Engineer: How does a nanobody grip a surface where charged side chains lie among hydrophobic ones? That is the problem posed by this 4-fold beta flower domain-containing protein from Nitrobacteraceae.

The target is: MEIVRTWGGKYFGWIEEGGLFSRDGRHVGEFRKENVFSENGHYLGELREGRLITNEIKRETHSSVGFWPNHQEGAGPTPIPGDEAARDLPEGYIDFAV

The starting nanobody is: QVQLQESGGGLVQPGGSLRLSCAASGLTSSNFIMSWYRQAPGKERELVATTNFGSGKTQYADSVKGRFTISRDNAKNTVSLQMNSLKPEDTAVYYCNLIDFGRRLGDEYWGQGTQVTVSS

The predicted pose of the binder on its target:
């Protein structure tokens, strides 16, 4: 189980078998390389330097095939991981907000 | 490099059966998922069935439940799709898909597709 935070440092959830799971165990997306796509194939963001971030241009231009969620209620690390310091946003990016 | 080879497509009468097969080569891990997608003319590609080679979990589209069965052969890295009670609506190009998690994040691979035609 690989813990992941947003660019702003907030604990988001974890990565398992290429799937992105939120802290409450929702199967939010699937990775294709560094990019994360929703169950409907819409670009949500990407993994950059170990954190989730969203490229504004890719939001308009990138898509993939869909998938069927496999929600993992009650899964995830215990205790809940803490937050970390925010990082400065690179140009053309916004924080991950799914 | 992972390569996928589909086989088993063809022309069949309504109510008939076909068995598709997809063999993966070039894999360096056993941590992957294989799926069948299909695309009918003028429609978007849709997920039909999926199987996780680690956990063994399988899932199906509602439109094929009870008629299609996905199975895997872990020793041969091969997935099969048994398609029974075929309908004209099942006519499509069927694509094998593989997501390999051996390098942490998913690497996606597609087969060339195999045509399934169910004559009316």
């Amino acid at each position: 189980m690989e813990i992941v935070r947003t660019w702003g440092g907030k604990y988001f959830g974890w990565i398992e078998e290429g799937g992105l799971f939120s802290r409450d165990g929702r199967h939010v997306g699937e990775f294709r390389k560094e990019n994360v796509f929703s169950e409907n194939g819409h670009y949500l963001g990407e993994l950059r330097e170990g954190r989730l971030i969203t490229n504004e241009i890719k939001r308009e231009t990138h898509s993939s095939v869909g998938f069927w969620p496999n929600h993992q209620e009650g899964a995830g690390p215990t205790p809940i991981p803490g937050d970390e310091a925010a990082r400065d946003l690179p140009e053309g990016y916004i924080d991950f907000a799914v | 490099q992972v390569q996928l080879q589909e086989s088993g497509g063809g022309l069949v009468q309504p109510g008939g059966s076909l068995r598709l097969s997809c063999a993966a080569s070039g894999l360096t891990s056993s941590n992957f998922i294989m799926s069948w997608y299909r695309q009918a003319p003028g429609k978007e590609r849709e997920l039909v069935a999926t199987t996780n080679f680690g956990s063994g979990k399988t899932q199906y589209a509602d439109s094929v439940k009870g008629r299609f069965t996905i199975s895997r052969d872990n020793a041969k890295n091969t997935v099969s799709l048994q398609m029974n009670s075929l309908k004209p609506e099942d006519t499509a190009v069927y694509y094998c898909n593989l997501i390999d998690f051996g390098r942490r994040l998913g690497d996606e691979y597609w087969g060339q597709g195999t045509q399934v035609t169910v004559s009316s």

Analyst: The structures, and every verdict on whether binding rises, falls or holds, are computed rather than measured. Numbering runs sequentially along each chain, without an antibody scheme.

Engineer: Binder Arg104, in CDR3, lies against target Glu2 and forms a salt bridge with it. Is Arg104→Trp an upgrade?

Analyst: No, it's a large predicted downgrade, with no reliable pose. The charge pair is gone, and the indole may be too bulky.

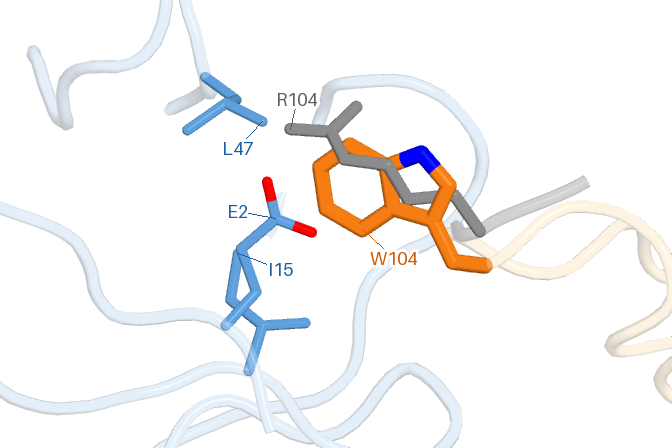
Arg104→Trp near target Glu2, Ile15 and Leu47, with the old side chain gray, the new one orange and target residues blue. Only one of the repeated predictions is pictured each time, with dashes for its possible hydrogen bonds; the text goes by what most predictions agree on, which may be fewer bonds.

Engineer: Binder Leu105 touches target Ile15, Phe31, Lys33, Glu34 and Leu47, while binder Gly106 hydrogen-bonds to that lysine, backbone to backbone. Does Leu105→Arg with Gly106→Ala enhance binding?

Analyst: No, it sharply reduces predicted binding, and the pose becomes uncertain. A charge among hydrophobic groups could be costly, but the mutations can't be separated.

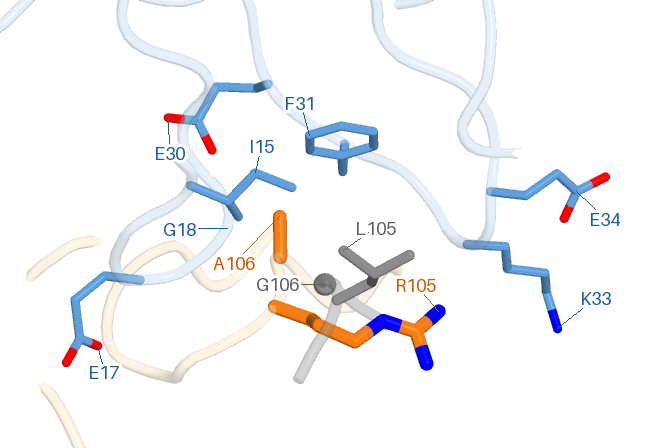
Leu105→Arg and Gly106→Ala near target Ile15, Phe31, Lys33 and Glu34.

Engineer: Binder Ser29, in CDR1, has no stable target contact. How does Ser29→Phe compare?

Analyst: It probably matches the working design. The ring finds no lasting partner either.

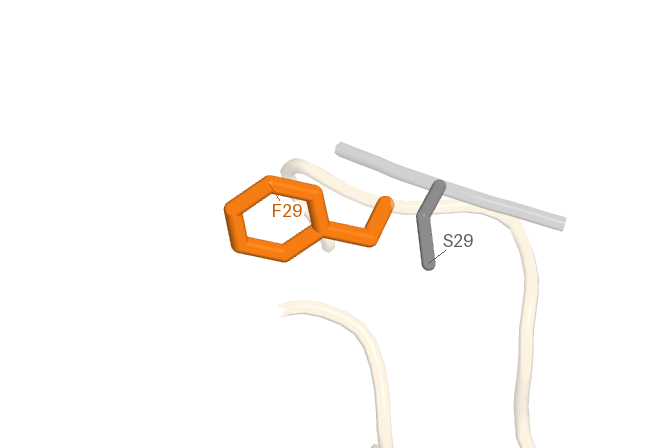
Ser29→Phe, with no target residue close enough to draw.

Engineer: Binder Phe101 rests on target Glu17 and Gly18. What happens with Phe101→Tyr plus Arg104→Gly, which removes the bridge to target Glu2?

Analyst: Binding likely goes down, and no dependable pose emerges. Glycine offers nothing to replace arginine's contact, though the added hydroxyl could also matter.

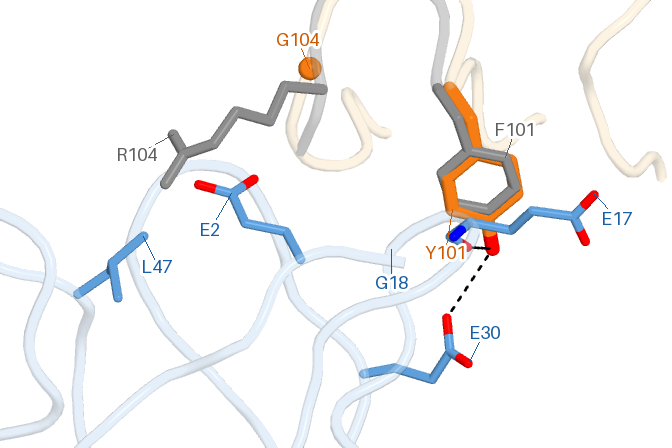
Phe101→Tyr and Arg104→Gly near target Glu2, Glu17 and Gly18.

Engineer: Binder Ile99 leans on target Arg32. Is Ile99→Phe an upgrade?

Analyst: No, it's a steep predicted downgrade. The candidate can't be placed confidently, perhaps because the ring needs more room than this spot offers.

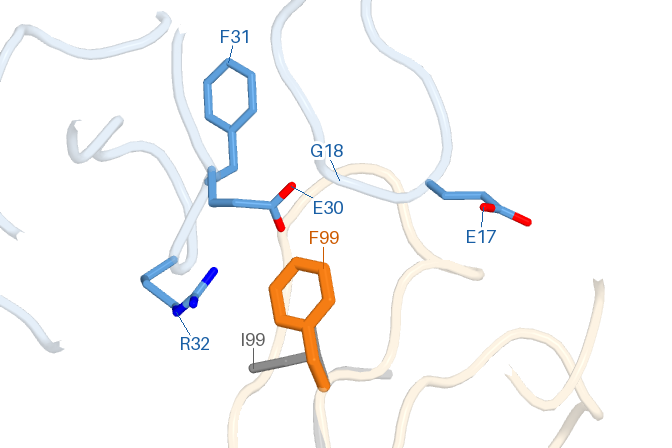
Ile99→Phe, laid onto the earlier design's pose, near target Glu30, Phe31 and Arg32.

Engineer: Binder Asn31, in CDR1, only grazes target Glu17. Does Asn31→Tyr enhance binding?

Analyst: No, predicted binding is about the same. Tyrosine makes no steady contact, suggesting a peripheral position.

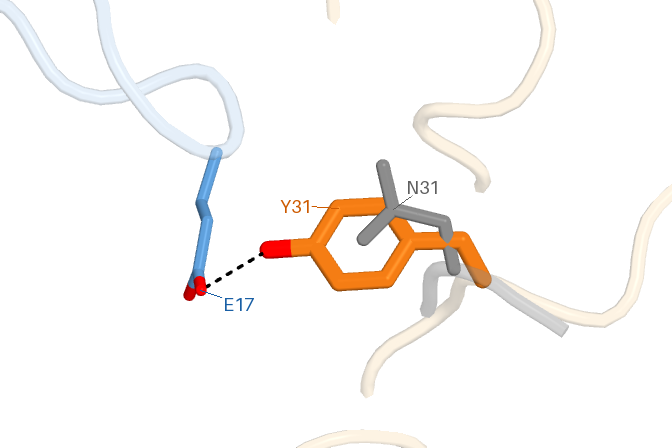
Asn31→Tyr near target Glu17.

Engineer: How does Leu105→Asn compare, replacing the binder leucine that meets target Ile15, Phe31 and Leu47?

Analyst: It probably underperforms badly, and has no trustworthy pose. Asparagine is similar in size but polar, so this patch seems to need a hydrophobic partner.

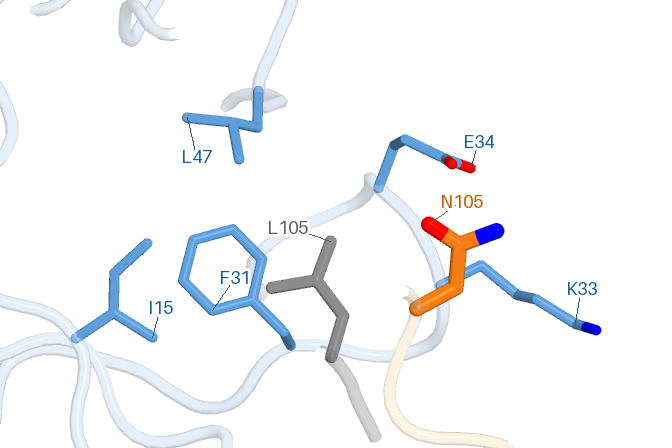
Leu105→Asn, laid onto the earlier design's pose, near target Ile15, Phe31 and Leu47.

Engineer: What happens with Ile99→Leu and Gly106→Pro, at the binder residues touching target Arg32 and the target Lys33 backbone?

Analyst: Binding likely goes up, and this becomes the working design. Leu99 still meets Arg32, while Pro106 keeps the backbone bond and adds contact with target Gly18 and Phe31. Proline may also stiffen the loop, though this pair can't apportion credit. Elsewhere, binder Tyr37 loses its hydrogen bond to the target Gly66 backbone, and binder Thr50 and Arg104 ease away from target Trp68 and Glu2, respectively.

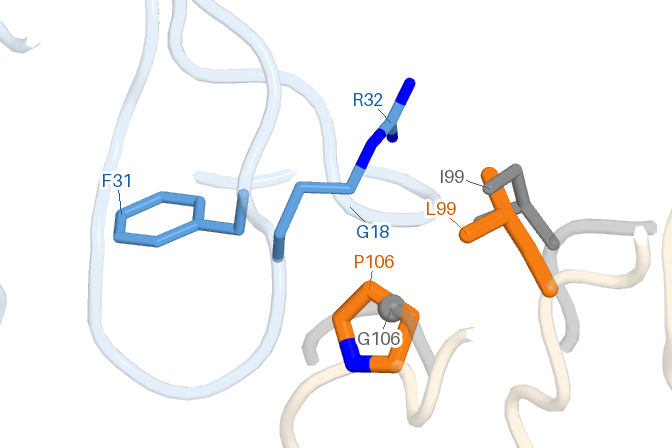
Ile99→Leu and Gly106→Pro near target Gly18, Phe31 and Arg32.

Engineer: Binder Thr50, in CDR2, now just brushes target Trp68. Is Thr50→Ile an upgrade?

Analyst: No, it's a major predicted downgrade. Isoleucine does settle against Trp68, so the contacts don't explain the loss.

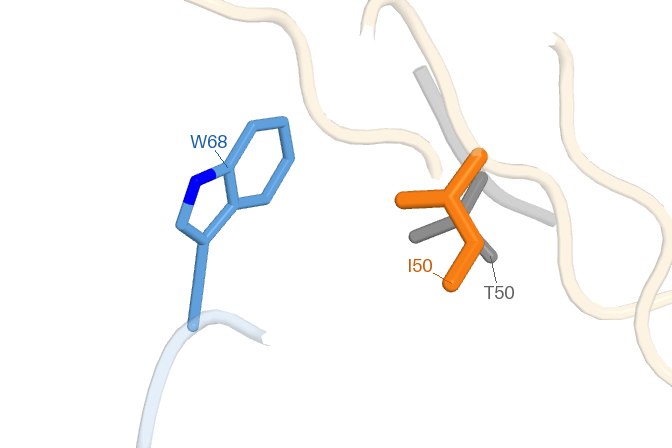
Thr50→Ile near target Trp68.

Engineer: Binder Phe101 still covers target Glu17 and Gly18. Does Phe101→Leu enhance binding?

Analyst: Yes, it enhances predicted binding and joins the working design. Leu101 touches only Glu17, and binder Leu105 loses target Phe31 and Leu47. A smaller hydrophobic group may fit more easily, but the contacts don't account for the gain.

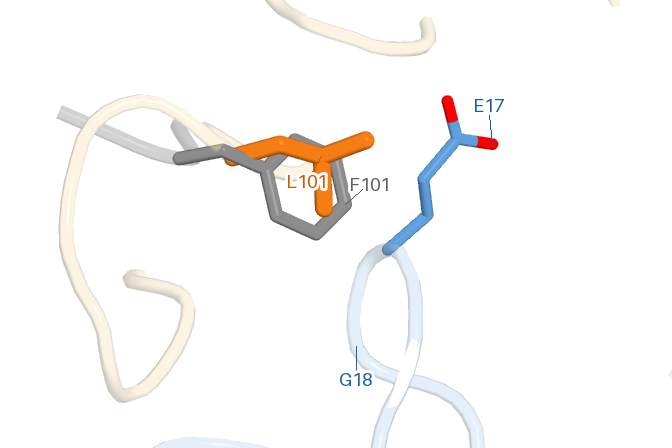
Phe101→Leu near target Glu17 and Gly18.

Engineer: With binder Leu101 against target Glu17, how does Leu101→Lys compare?

Analyst: It probably underperforms by a wide margin. Yet lysine hydrogen-bonds to the Glu17 backbone and forms a salt bridge with target Glu30, while binder Leu105 regains target Phe31 and Leu47. Stripping water from the charges may cost more than these contacts repay.

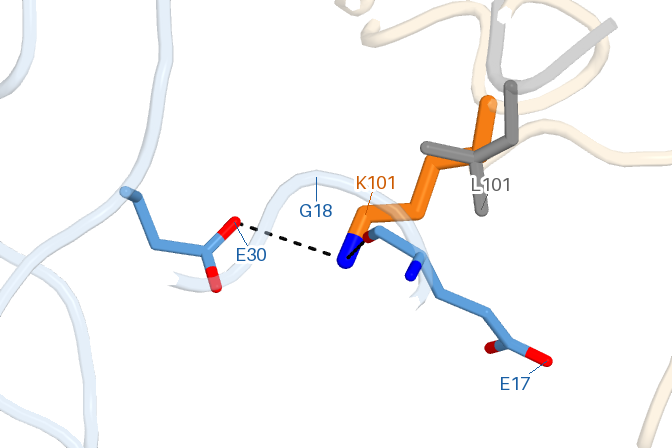
Leu101→Lys near target Glu17, Gly18 and Glu30.

Engineer: Binder Arg104 retains its salt bridge to target Glu2. What happens with Arg104→Leu?

Analyst: Binding likely goes up greatly, so the working design takes this mutation. Leu104 nestles against target Glu2 and Ile15, and binder Leu105 recovers target Phe31 and Leu47. The charge appears dispensable given a compact hydrophobic replacement. In the earlier candidates, tryptophan was perhaps too large and glycine too small.

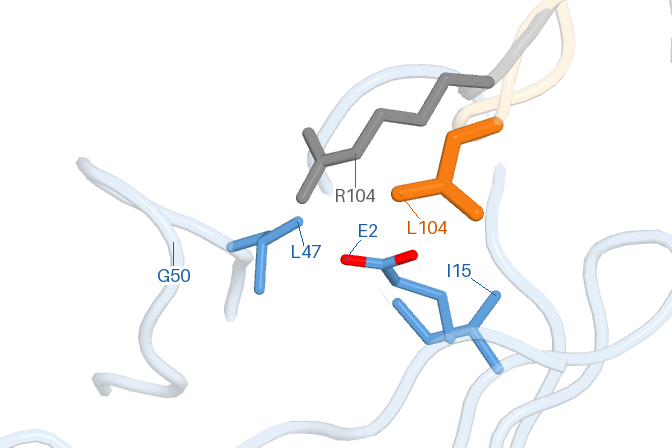
Arg104→Leu near target Glu2, Ile15 and Leu47.

Engineer: Binder Leu105 now contacts target Phe31, Lys33, Glu34 and Leu47. Is Leu105→Phe an upgrade?

Analyst: No, it's a large predicted downgrade. The ring keeps the other partners but misses Phe31, and binder Pro106 loses target Gly18. Shape seems to matter here alongside hydrophobicity.

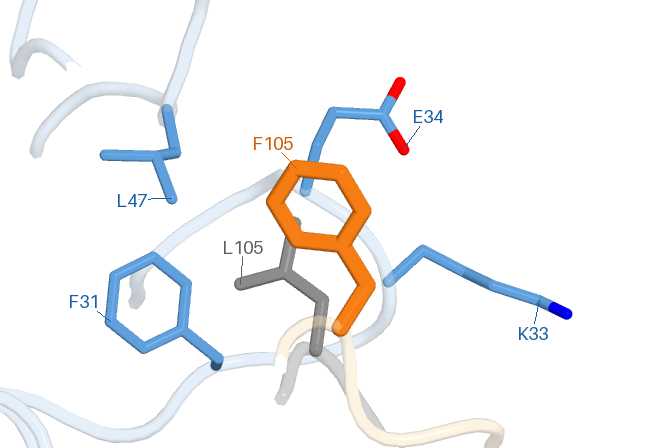
Leu105→Phe near target Phe31, Lys33, Glu34 and Leu47.

Engineer: Binder Pro106 sits on target Gly18 and Phe31 and bonds to the target Lys33 backbone. Does reverting it, Pro106→Gly, enhance binding?

Analyst: No, predicted binding falls heavily, leaving the pose unresolved. This isolates proline's value in the working design, plausibly from both its ring contacts and its rigidity.

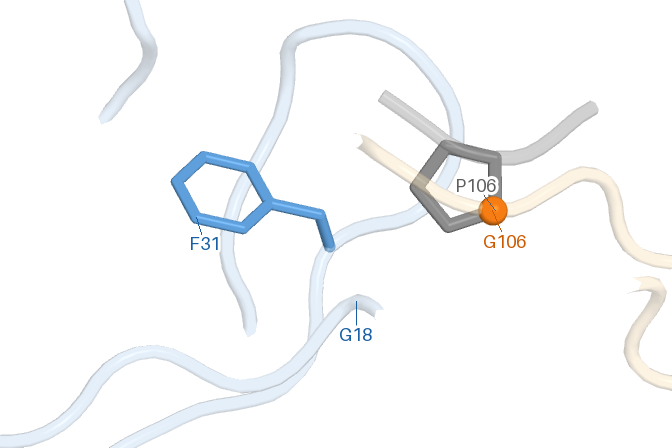
Pro106→Gly near target Gly18 and Phe31.

Engineer: Binder Leu101 still touches target Glu17. How does Leu101→Lys compare now that Leu104 is present?

Analyst: It probably underperforms again, and by a lot. Lysine lies along Glu17, bonds to its backbone and pairs with target Glu30. The same water penalty could apply.

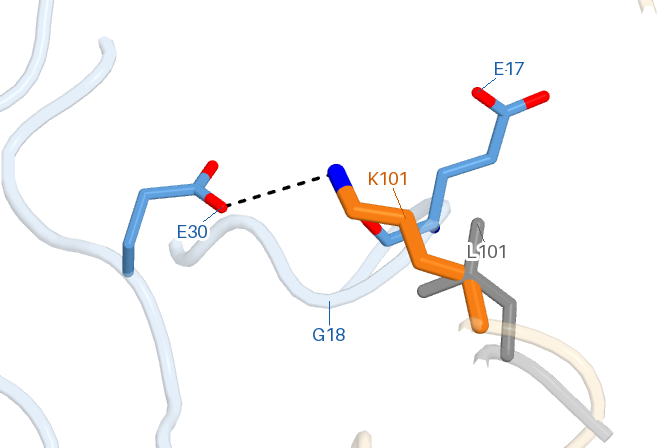
Leu101→Lys near target Glu17, Gly18 and Glu30.

Engineer: Binder Glu108 lies against target Arg32 in a salt bridge. What happens with Glu108→Tyr?

Analyst: Binding likely drops a long way, and no convincing pose remains. This charge pair may be needed, or tyrosine may simply not fit.

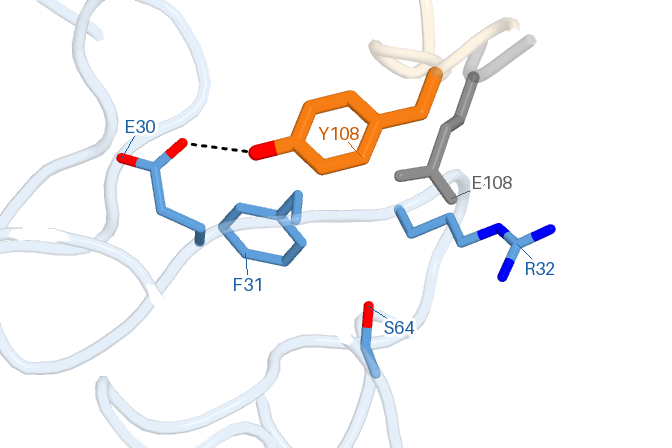
Glu108→Tyr near target Glu30, Phe31, Arg32 and Ser64.

Engineer: Binder Gly102, in CDR3, has no persistent target contact. Is Gly102→Leu an upgrade?

Analyst: No, it's a predicted sideways move. Leucine doesn't engage the target either, so glycine stays.

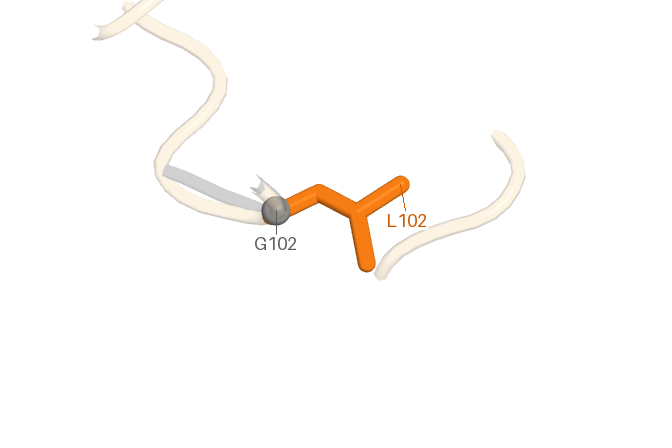
Gly102→Leu, with no target residue close enough to draw.

Engineer: Which design is best overall?

Analyst: The one carrying Ile99→Leu, Phe101→Leu, Arg104→Leu and Gly106→Pro. It has a confidently modelled interface and is predicted to bind far better than the start.

Its sequence is: QVQLQESGGGLVQPGGSLRLSCAASGLTSSNFIMSWYRQAPGKERELVATTNFGSGKTQYADSVKGRFTISRDNAKNTVSLQMNSLKPEDTAVYYCNLLDLGRLLPDEYWGQGTQVTVSS

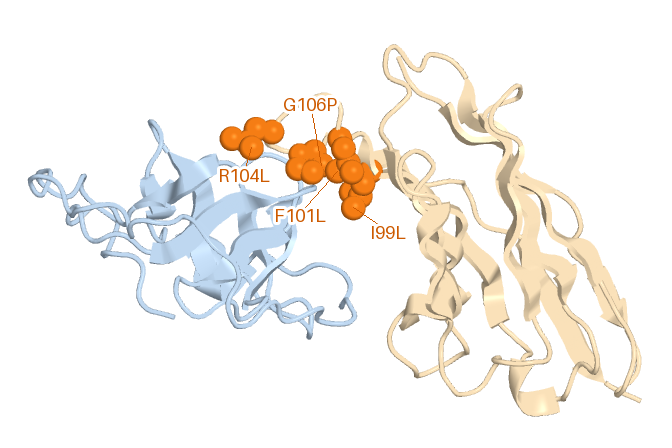
The final complex, with the target pale blue, the binder pale orange and side chains that differ from the start as orange spheres.

Engineer: So what does this target want from a binder?

Analyst: The predictions favor compact hydrophobic side chains in CDR3: Leu99 on target Arg32, Leu101 on target Glu17, Leu104 on target Glu2 and Ile15, and Leu105 on target Phe31 and Leu47. Binder Pro106 adds ring contacts and a backbone bond to target Lys33. They also favor keeping binder Glu108 paired with target Arg32.

Other modelled contacts were never varied. Binder Asp107 pairs with target Lys33, and binder Asn52 hydrogen-bonds to target Glu17. Binder Tyr37, Arg45 and Trp110 meet target Val65, while binder Leu47, Gln59 and Ala61 surround target Trp68.

On the binder, the predictions argue against aromatic replacements at 99, 104, 105 and 108, lysine at 101, a polar residue at 105, glycine at 106 and isoleucine at 50. Extra bulk at 29, 31 or 102 brings no expected gain.